Fitting a minibinder to a four helix bundle protein from Bacteroidota

A binder that lies along a helical surface has to cover greasy side chains without stranding the polar and charged groups among them, which lose water when the interface closes. The target here, a four helix bundle protein from Bacteroidota, posed that problem with a strip of valine, isoleucine and tyrosine, interrupted by serine and asparagine and flanked by lysine and arginine.

Target sequence: MYTYPFEKLDVWQLARKFRKDIYDLVNLFPREELFGLTSQIKRSASSIGDNISEGSARLTNKDRAHFYVIAYSSAIETINHLIGALDLRYITEEQYLRLRQKLEELTNKINALHKAQFKTI

Starting binder, 68 residues: MSDEEIERTFLRILELAKRKARSDEARRLISQAETGFKKARAYDSDDIFDKAVDYLIEALMEIIRQGR

Structure prediction before any mutation:
Amino acid sequence: MYTYPFEKLDVWQLARKFRKDIYDLVNLFPREELFGLTSQIKRSASSIGDNISEGSARLTNKDRAHFYVIAYSSAIETINHLIGALDLRYITEEQYLRLRQKLEELTNKINALHKAQFKTI
Amino acid sequence: MSDEEIERTFLRILELAKRKARSDEARRLISQAETGFKKARAYDSDDIFDKAVDYLIEALMEIIRQGR
């Protein structure tokens, strides 16, 4: 079975695992959030990995930067939704801080990927 | 992907960063990103645009580090 190059990227695998963590987390949310906070945080978390895979396939720095900036923006949106979940008491402060730390690690690795791909043009 | 689309995305995310910034450092990085973007357009330079993107990314990383 063919594996796409982005599947071998540590940063994409970290984004994949983070997405799963978010999907597991929203099981704690009340059903009335299904089309609200639950839907919004799933979308923003998924967008991180989606844009990493898109950016990794691009040939120019300008195209890659477009997708990586979107991935960073999606990380901020995810933090905003996690703060909302914390404020509404759907998650604990410990759950919030843990997921926020994973997002910081993820965004650092996206930056490292961007710099590495810039040098190989 | 067109330059217009890439530039529109940059500006949208710059505006997000402005709304979320809570530190003087984030605000300085945002200002550098905005100035760099204008310079990149004036000189039609991808290299200058790449530097503007670096400032925007640093601003976003600072915002993420700050917390809520």

The structures and effects on binding were all computed, so they are presumably sensible estimates, but none was measured.

In the starting model, the binder's first and third helices lay across the strip. A script made swaps in the parent sequence, meaning the best design so far, and a variant replaced that parent only if it was predicted to do better.

The first variant combined I13→Y and I64→M. Binder I13, in the first helix, had rested on target V69, I70 and S73. I64, in the third, had nestled among target I76, I79, E104 and T107, with a backbone hydrogen bond to R100. With these swaps introduced, predicted affinity fell sharply. The binder could no longer be placed reliably, perhaps because a ring and a flexible chain fitted poorly where compact, branched side chains had been.

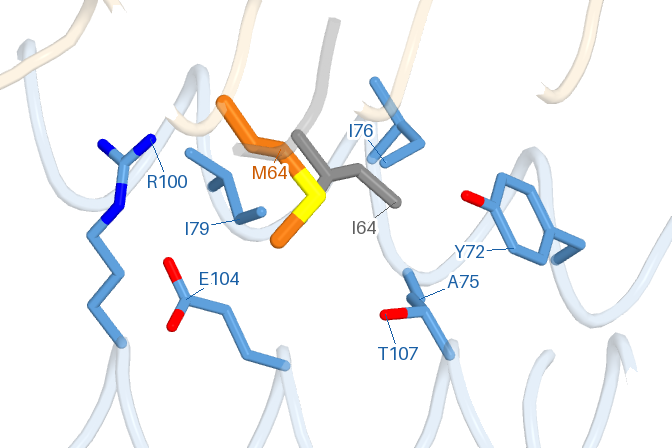
The I64→M swap, with the old side chain gray, the new one orange and target residues, including I76, I79 and T107, blue. The close-ups each come from a single predicted structure, whose polar contacts are dashed; a bond that most other predictions lack is treated as absent in the text.

D3→N and D54→S removed two acids from the binder. D3 had formed a salt bridge with target K62, while D54 only grazed target H114. Together, the swaps compromised the modelled affinity. No dependable pose emerged. Loss of the charge pair was a plausible cause, though it was not tested alone.

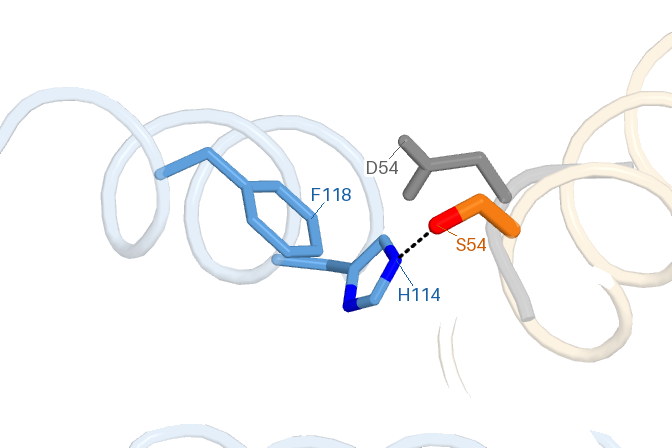
The D54→S swap beside target H114 and F118.

L56→G and R68→V changed a third-helix leucine that brushed target V69 and a terminal arginine that lay against target I83. Here the swaps greatly lowered predicted binding and left the pose uncertain. Glycine tends to destabilize helices, so the binder's own fold may have suffered.

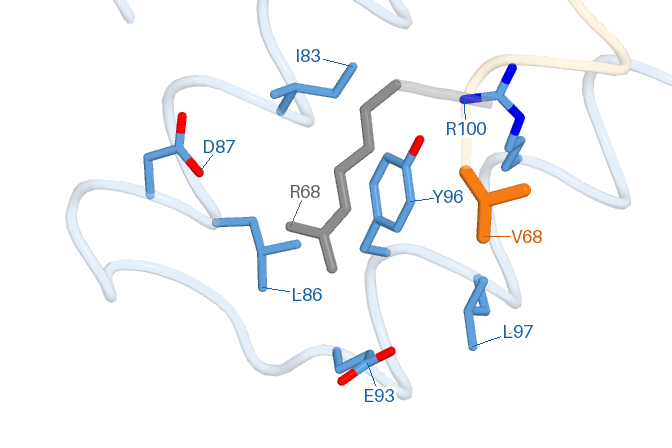
The R68→V swap, overlaid on the parent's pose, near target I83, Y96 and R100.

I13→A and I64→K returned to the isoleucines that covered the target patches around V69 and I76. With this pair in place, computed affinity dropped steeply, and no clear binding mode remained. Alanine may have covered too little surface, while lysine would have brought a charge to a largely greasy patch.

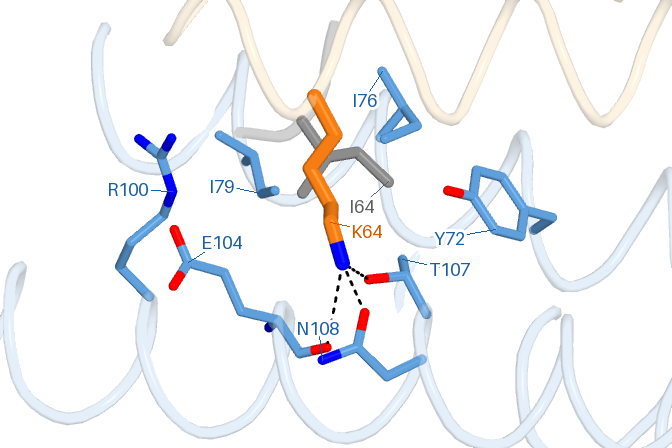
The I64→K swap among target I76, I79, R100 and E104.

D50→H, L56→W and I63→W put rings at three lightly engaged third-helix positions. D50 had skimmed target N61, K62 and F118, L56 target V69, and I63 target I76 and R100. The swaps gave a much poorer predicted affinity and no trustworthy pose. Light contact may not have meant room for a large side chain.

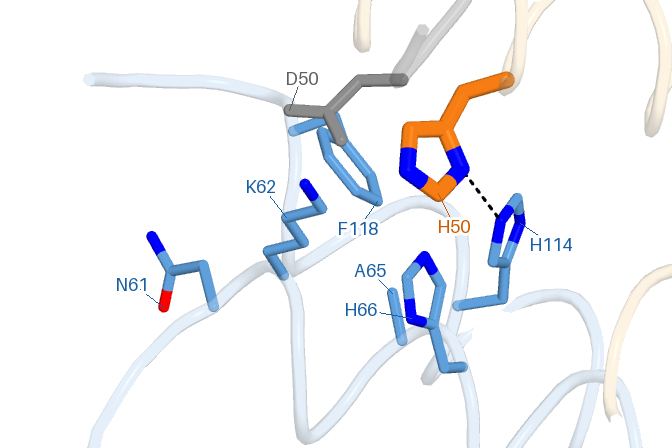
The D50→H swap near target N61, K62 and F118.

I13→V, I57→Q and R68→K came next. On the target, I13 had touched V69, I70 and S73, I57 had covered V69 and Y72, and R68 had met I83. This combination greatly weakened expected binding, and the placement was unresolved. A polar amide against valine and tyrosine was one possible cost.

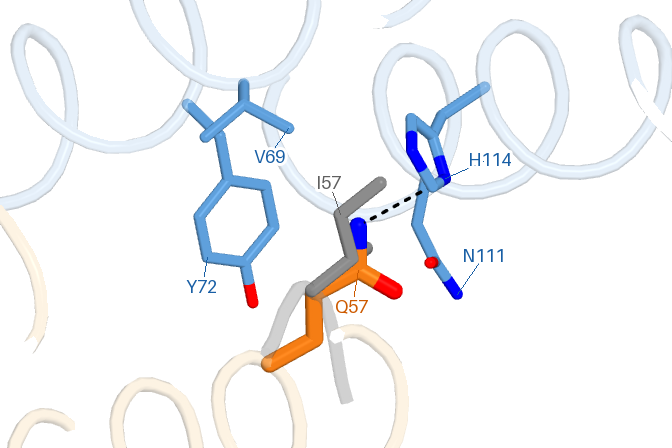
The I57→Q swap beside target V69 and Y72.

D50→W, V53→W and I64→Y spread aromatic rings along the third helix. D50 had sat at the rim, V53 against target A65, and I64 on the patch around target I76. With all three introduced, predicted affinity fell. There was no reliable pose to inspect, but the added bulk may have held the helices apart.

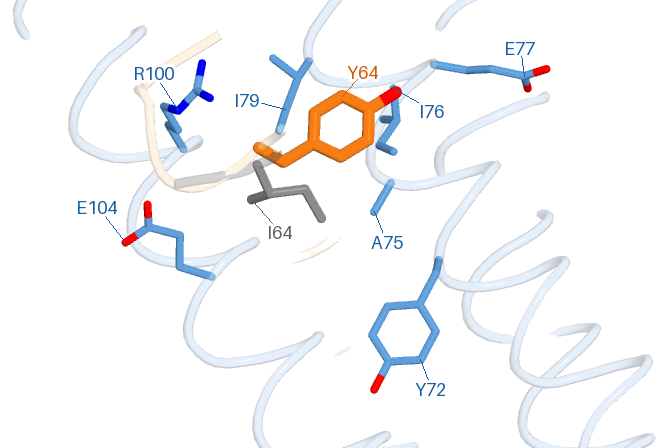
The I64→Y swap, overlaid on the parent's pose, near target I76, I79 and E104.

L16→F enlarged a first-helix residue that had leaned on target S73. Introduced alone, it reduced the computed affinity. The pose became doubtful, suggesting that a rigid ring was harder to accommodate than leucine.

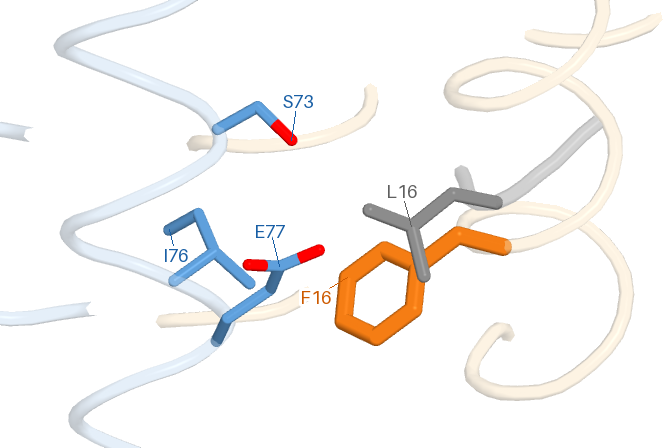
The L16→F swap near target S73, I76 and E77.

F49→I, I64→L and R68→M altered the residues lying on target K62, the I76 patch and I83, respectively. Here the swaps lowered predicted binding and left no settled pose. All three new side chains were hydrophobic, so greasiness alone was apparently insufficient.

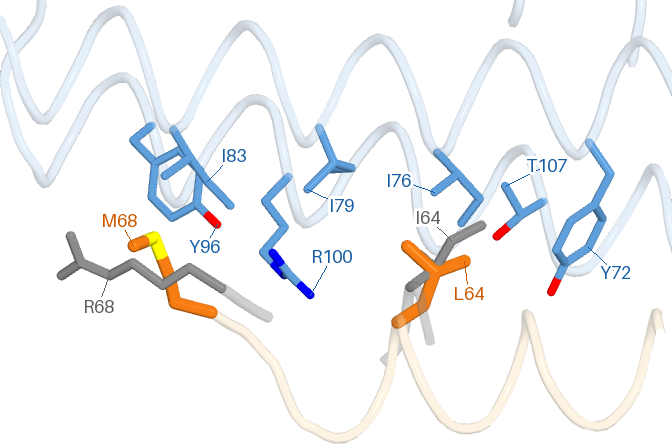
The I64→L and R68→M swaps near target I76, I79, I83 and R100.

F49→Y added a hydroxyl to the third-helix ring that rested against target K62. With this swap introduced, the predicted affinity of the binder for the target rose markedly, and Y49 entered the parent sequence. Tyrosine still lay against K62, so the contacts did not explain the gain. A ring with a polar tip may have suited the surroundings of a lysine, although no new hydrogen bond to the target appeared.

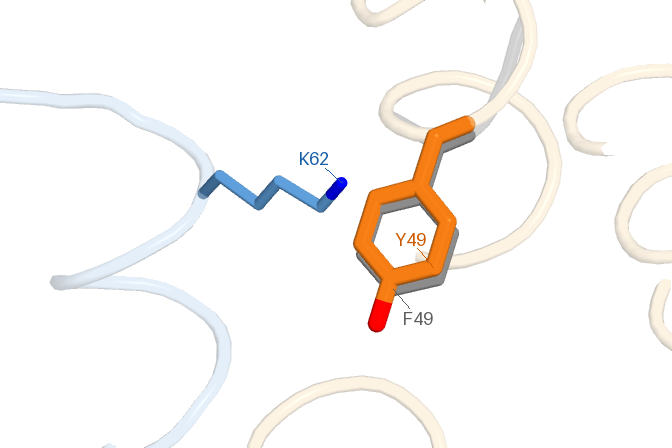
The F49→Y swap beside target K62.

R65→S and G67→W changed the binder's C-terminal end. R65 had lightly touched target R100 and E104, and G67 had made a backbone hydrogen bond to R100. The pair severely compromised the modelled affinity. W67 kept that bond and reached target I83, while S65 made no lasting contact. Losing either the arginine or glycine's backbone freedom may have outweighed the added packing.

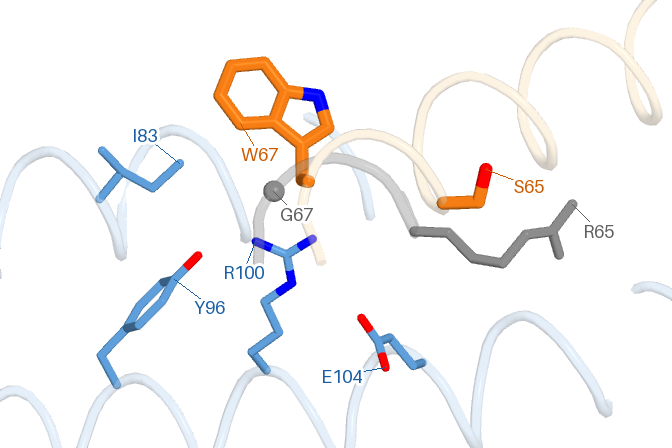
The G67→W and R65→S swaps near target I83, R100 and E104.

T9→V, I13→L and L16→T reworked the first helix, where T9 had touched target H66 and I70, I13 the V69 patch, and L16 target S73. Here predicted binding declined sharply, and the binder had no convincing placement. Reshaping three successive turns may have spoiled the fit, but no single swap could be blamed.

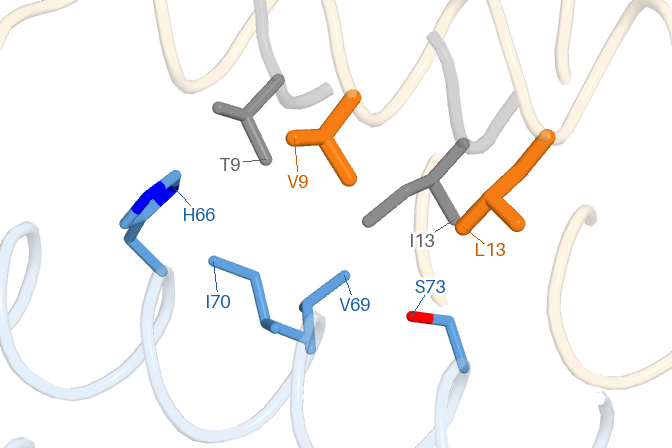
The I13→L and T9→V swaps against target H66, V69, I70 and S73.

I13→V was then paired with R68→I. I13 still covered target V69, I70 and S73, whereas R68 now only grazed target R100. With both introduced, computed affinity rose, and both were carried forward. V13 kept V69 and S73 but gave up I70, I68 settled on target I76, I79 and N80, and binder L56 now pressed on V69. Either swap could have helped. The result also suggested that valine alone had not caused the earlier loss alongside I57→Q and R68→K, though the parent had since changed.

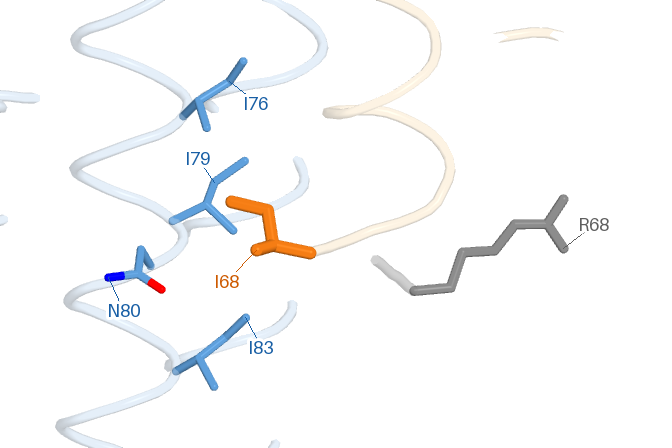
The R68→I swap, with the two binders overlaid, near target I76, I79 and N80.

S23→T, D47→E and I68→R followed. Binder S23, in a loop, and D47, in the third helix, had no persistent target contacts, while I68 had lain on target I76, I79 and N80. The swaps improved the predicted affinity, and this variant became the parent sequence. T23 and E47 stayed off the interface, R68 only brushed target Y96 and R100, and binder L16 gained target I76. The contacts did not readily explain the gain, but the packing of I68 was apparently dispensable.

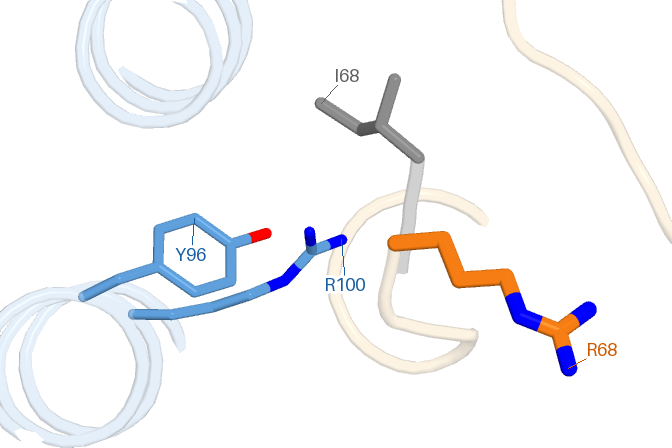
The I68→R swap, with the two binders overlaid, near target Y96 and R100.

L16→F was tried on this parent too, where leucine touched target S73 and I76. Here it lowered expected binding. F16 kept both contacts and added target E77, and binder T9 gained a hydrogen bond to target H66, but the bond from binder K20 to target N80 disappeared. The ring may have nudged the first helix out of its preferred position.

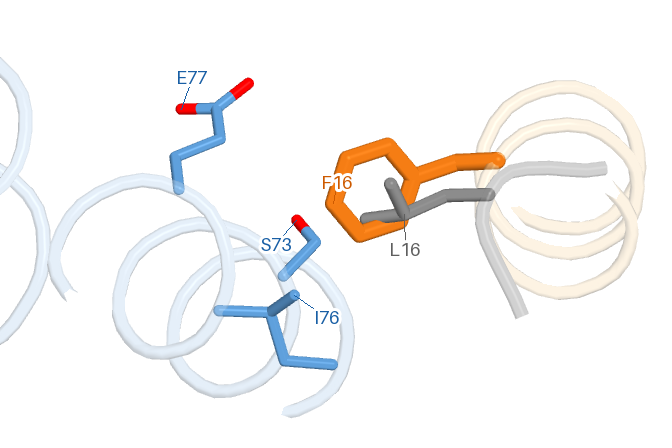
The L16→F swap beside target S73, I76 and E77.

M1→R and G67→E placed charges at opposite ends of the binder. M1 had lain on target H66 and F67, and G67 had bonded through its backbone to target R100. With these introduced, modelled affinity fell a long way. R1 kept both contacts and added a hydrogen bond to H66, whereas E67 had no stable target contact. The lost backbone bond was a reasonable suspect, although the swaps were not separated.

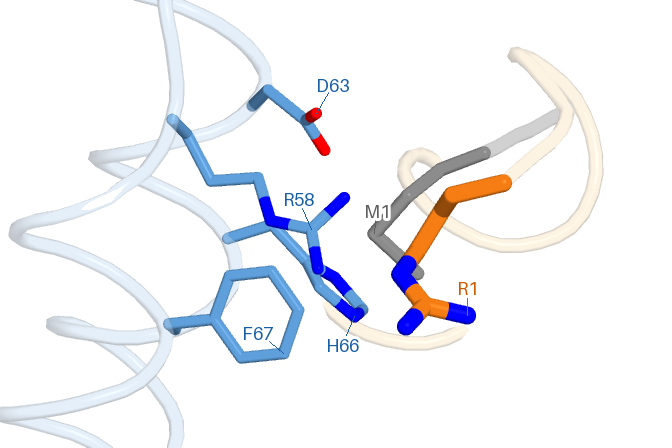
The M1→R swap near target D63, H66 and F67.

Y49→F removed the hydroxyl from the ring resting on target K62. This reversal gave a weaker predicted affinity. F49 still touched K62, and binder T9 gained a hydrogen bond to target H66, but binder L16 lost target I76. The hydroxyl may therefore have influenced how the whole binder sat.

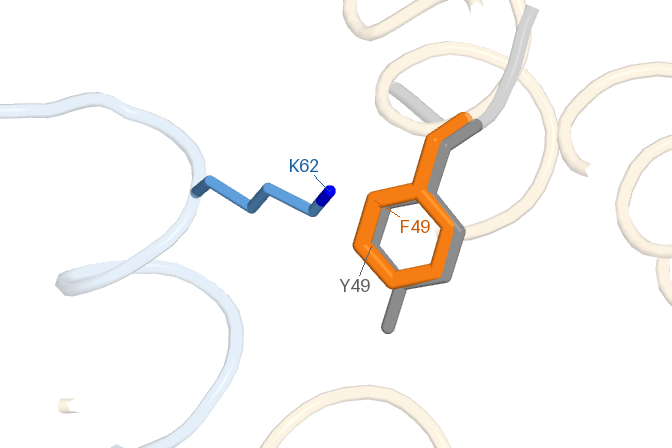
The Y49→F swap beside target K62.

The best design overall carried I13→V, S23→T, D47→E and F49→Y. It had a confidently modelled interface and was predicted to bind far better than the starting design.

Final binder: MSDEEIERTFLRVLELAKRKARTDEARRLISQAETGFKKARAYDSDEIYDKAVDYLIEALMEIIRQGR

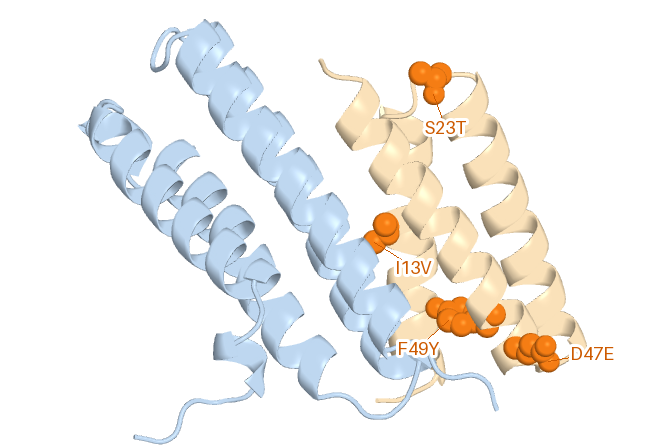
The whole final complex, with the target pale blue, the binder pale orange and side chains that differ from the start as orange spheres.

The predictions favored a binder with moderately sized hydrophobic side chains along the middle of the site: V13 and L16 over target V69, S73 and I76, and V53, L56, I57, L60, M61 and I64 along the stretch from target A65 through Y72 to I79 and T107. Around target K62, they favored the acids D3 and D46 and a tyrosine at position 49, the best-supported preference because it was tested alone in both directions. At the other end, the preferred design kept hydrogen bonds from K20 to target N80 and from the G67 backbone to target R100.

The clearest choice to avoid was phenylalanine at binder position 16. Variants that replaced I64 or G67, removed the charge of D3, or put glycine, glutamine or tryptophan into the third helix's hydrophobic face were also predicted to bind less well, although each carried other swaps. Added contacts did not reliably help, and the predictions leaned toward a close aliphatic fit with its polar partners preserved at both ends.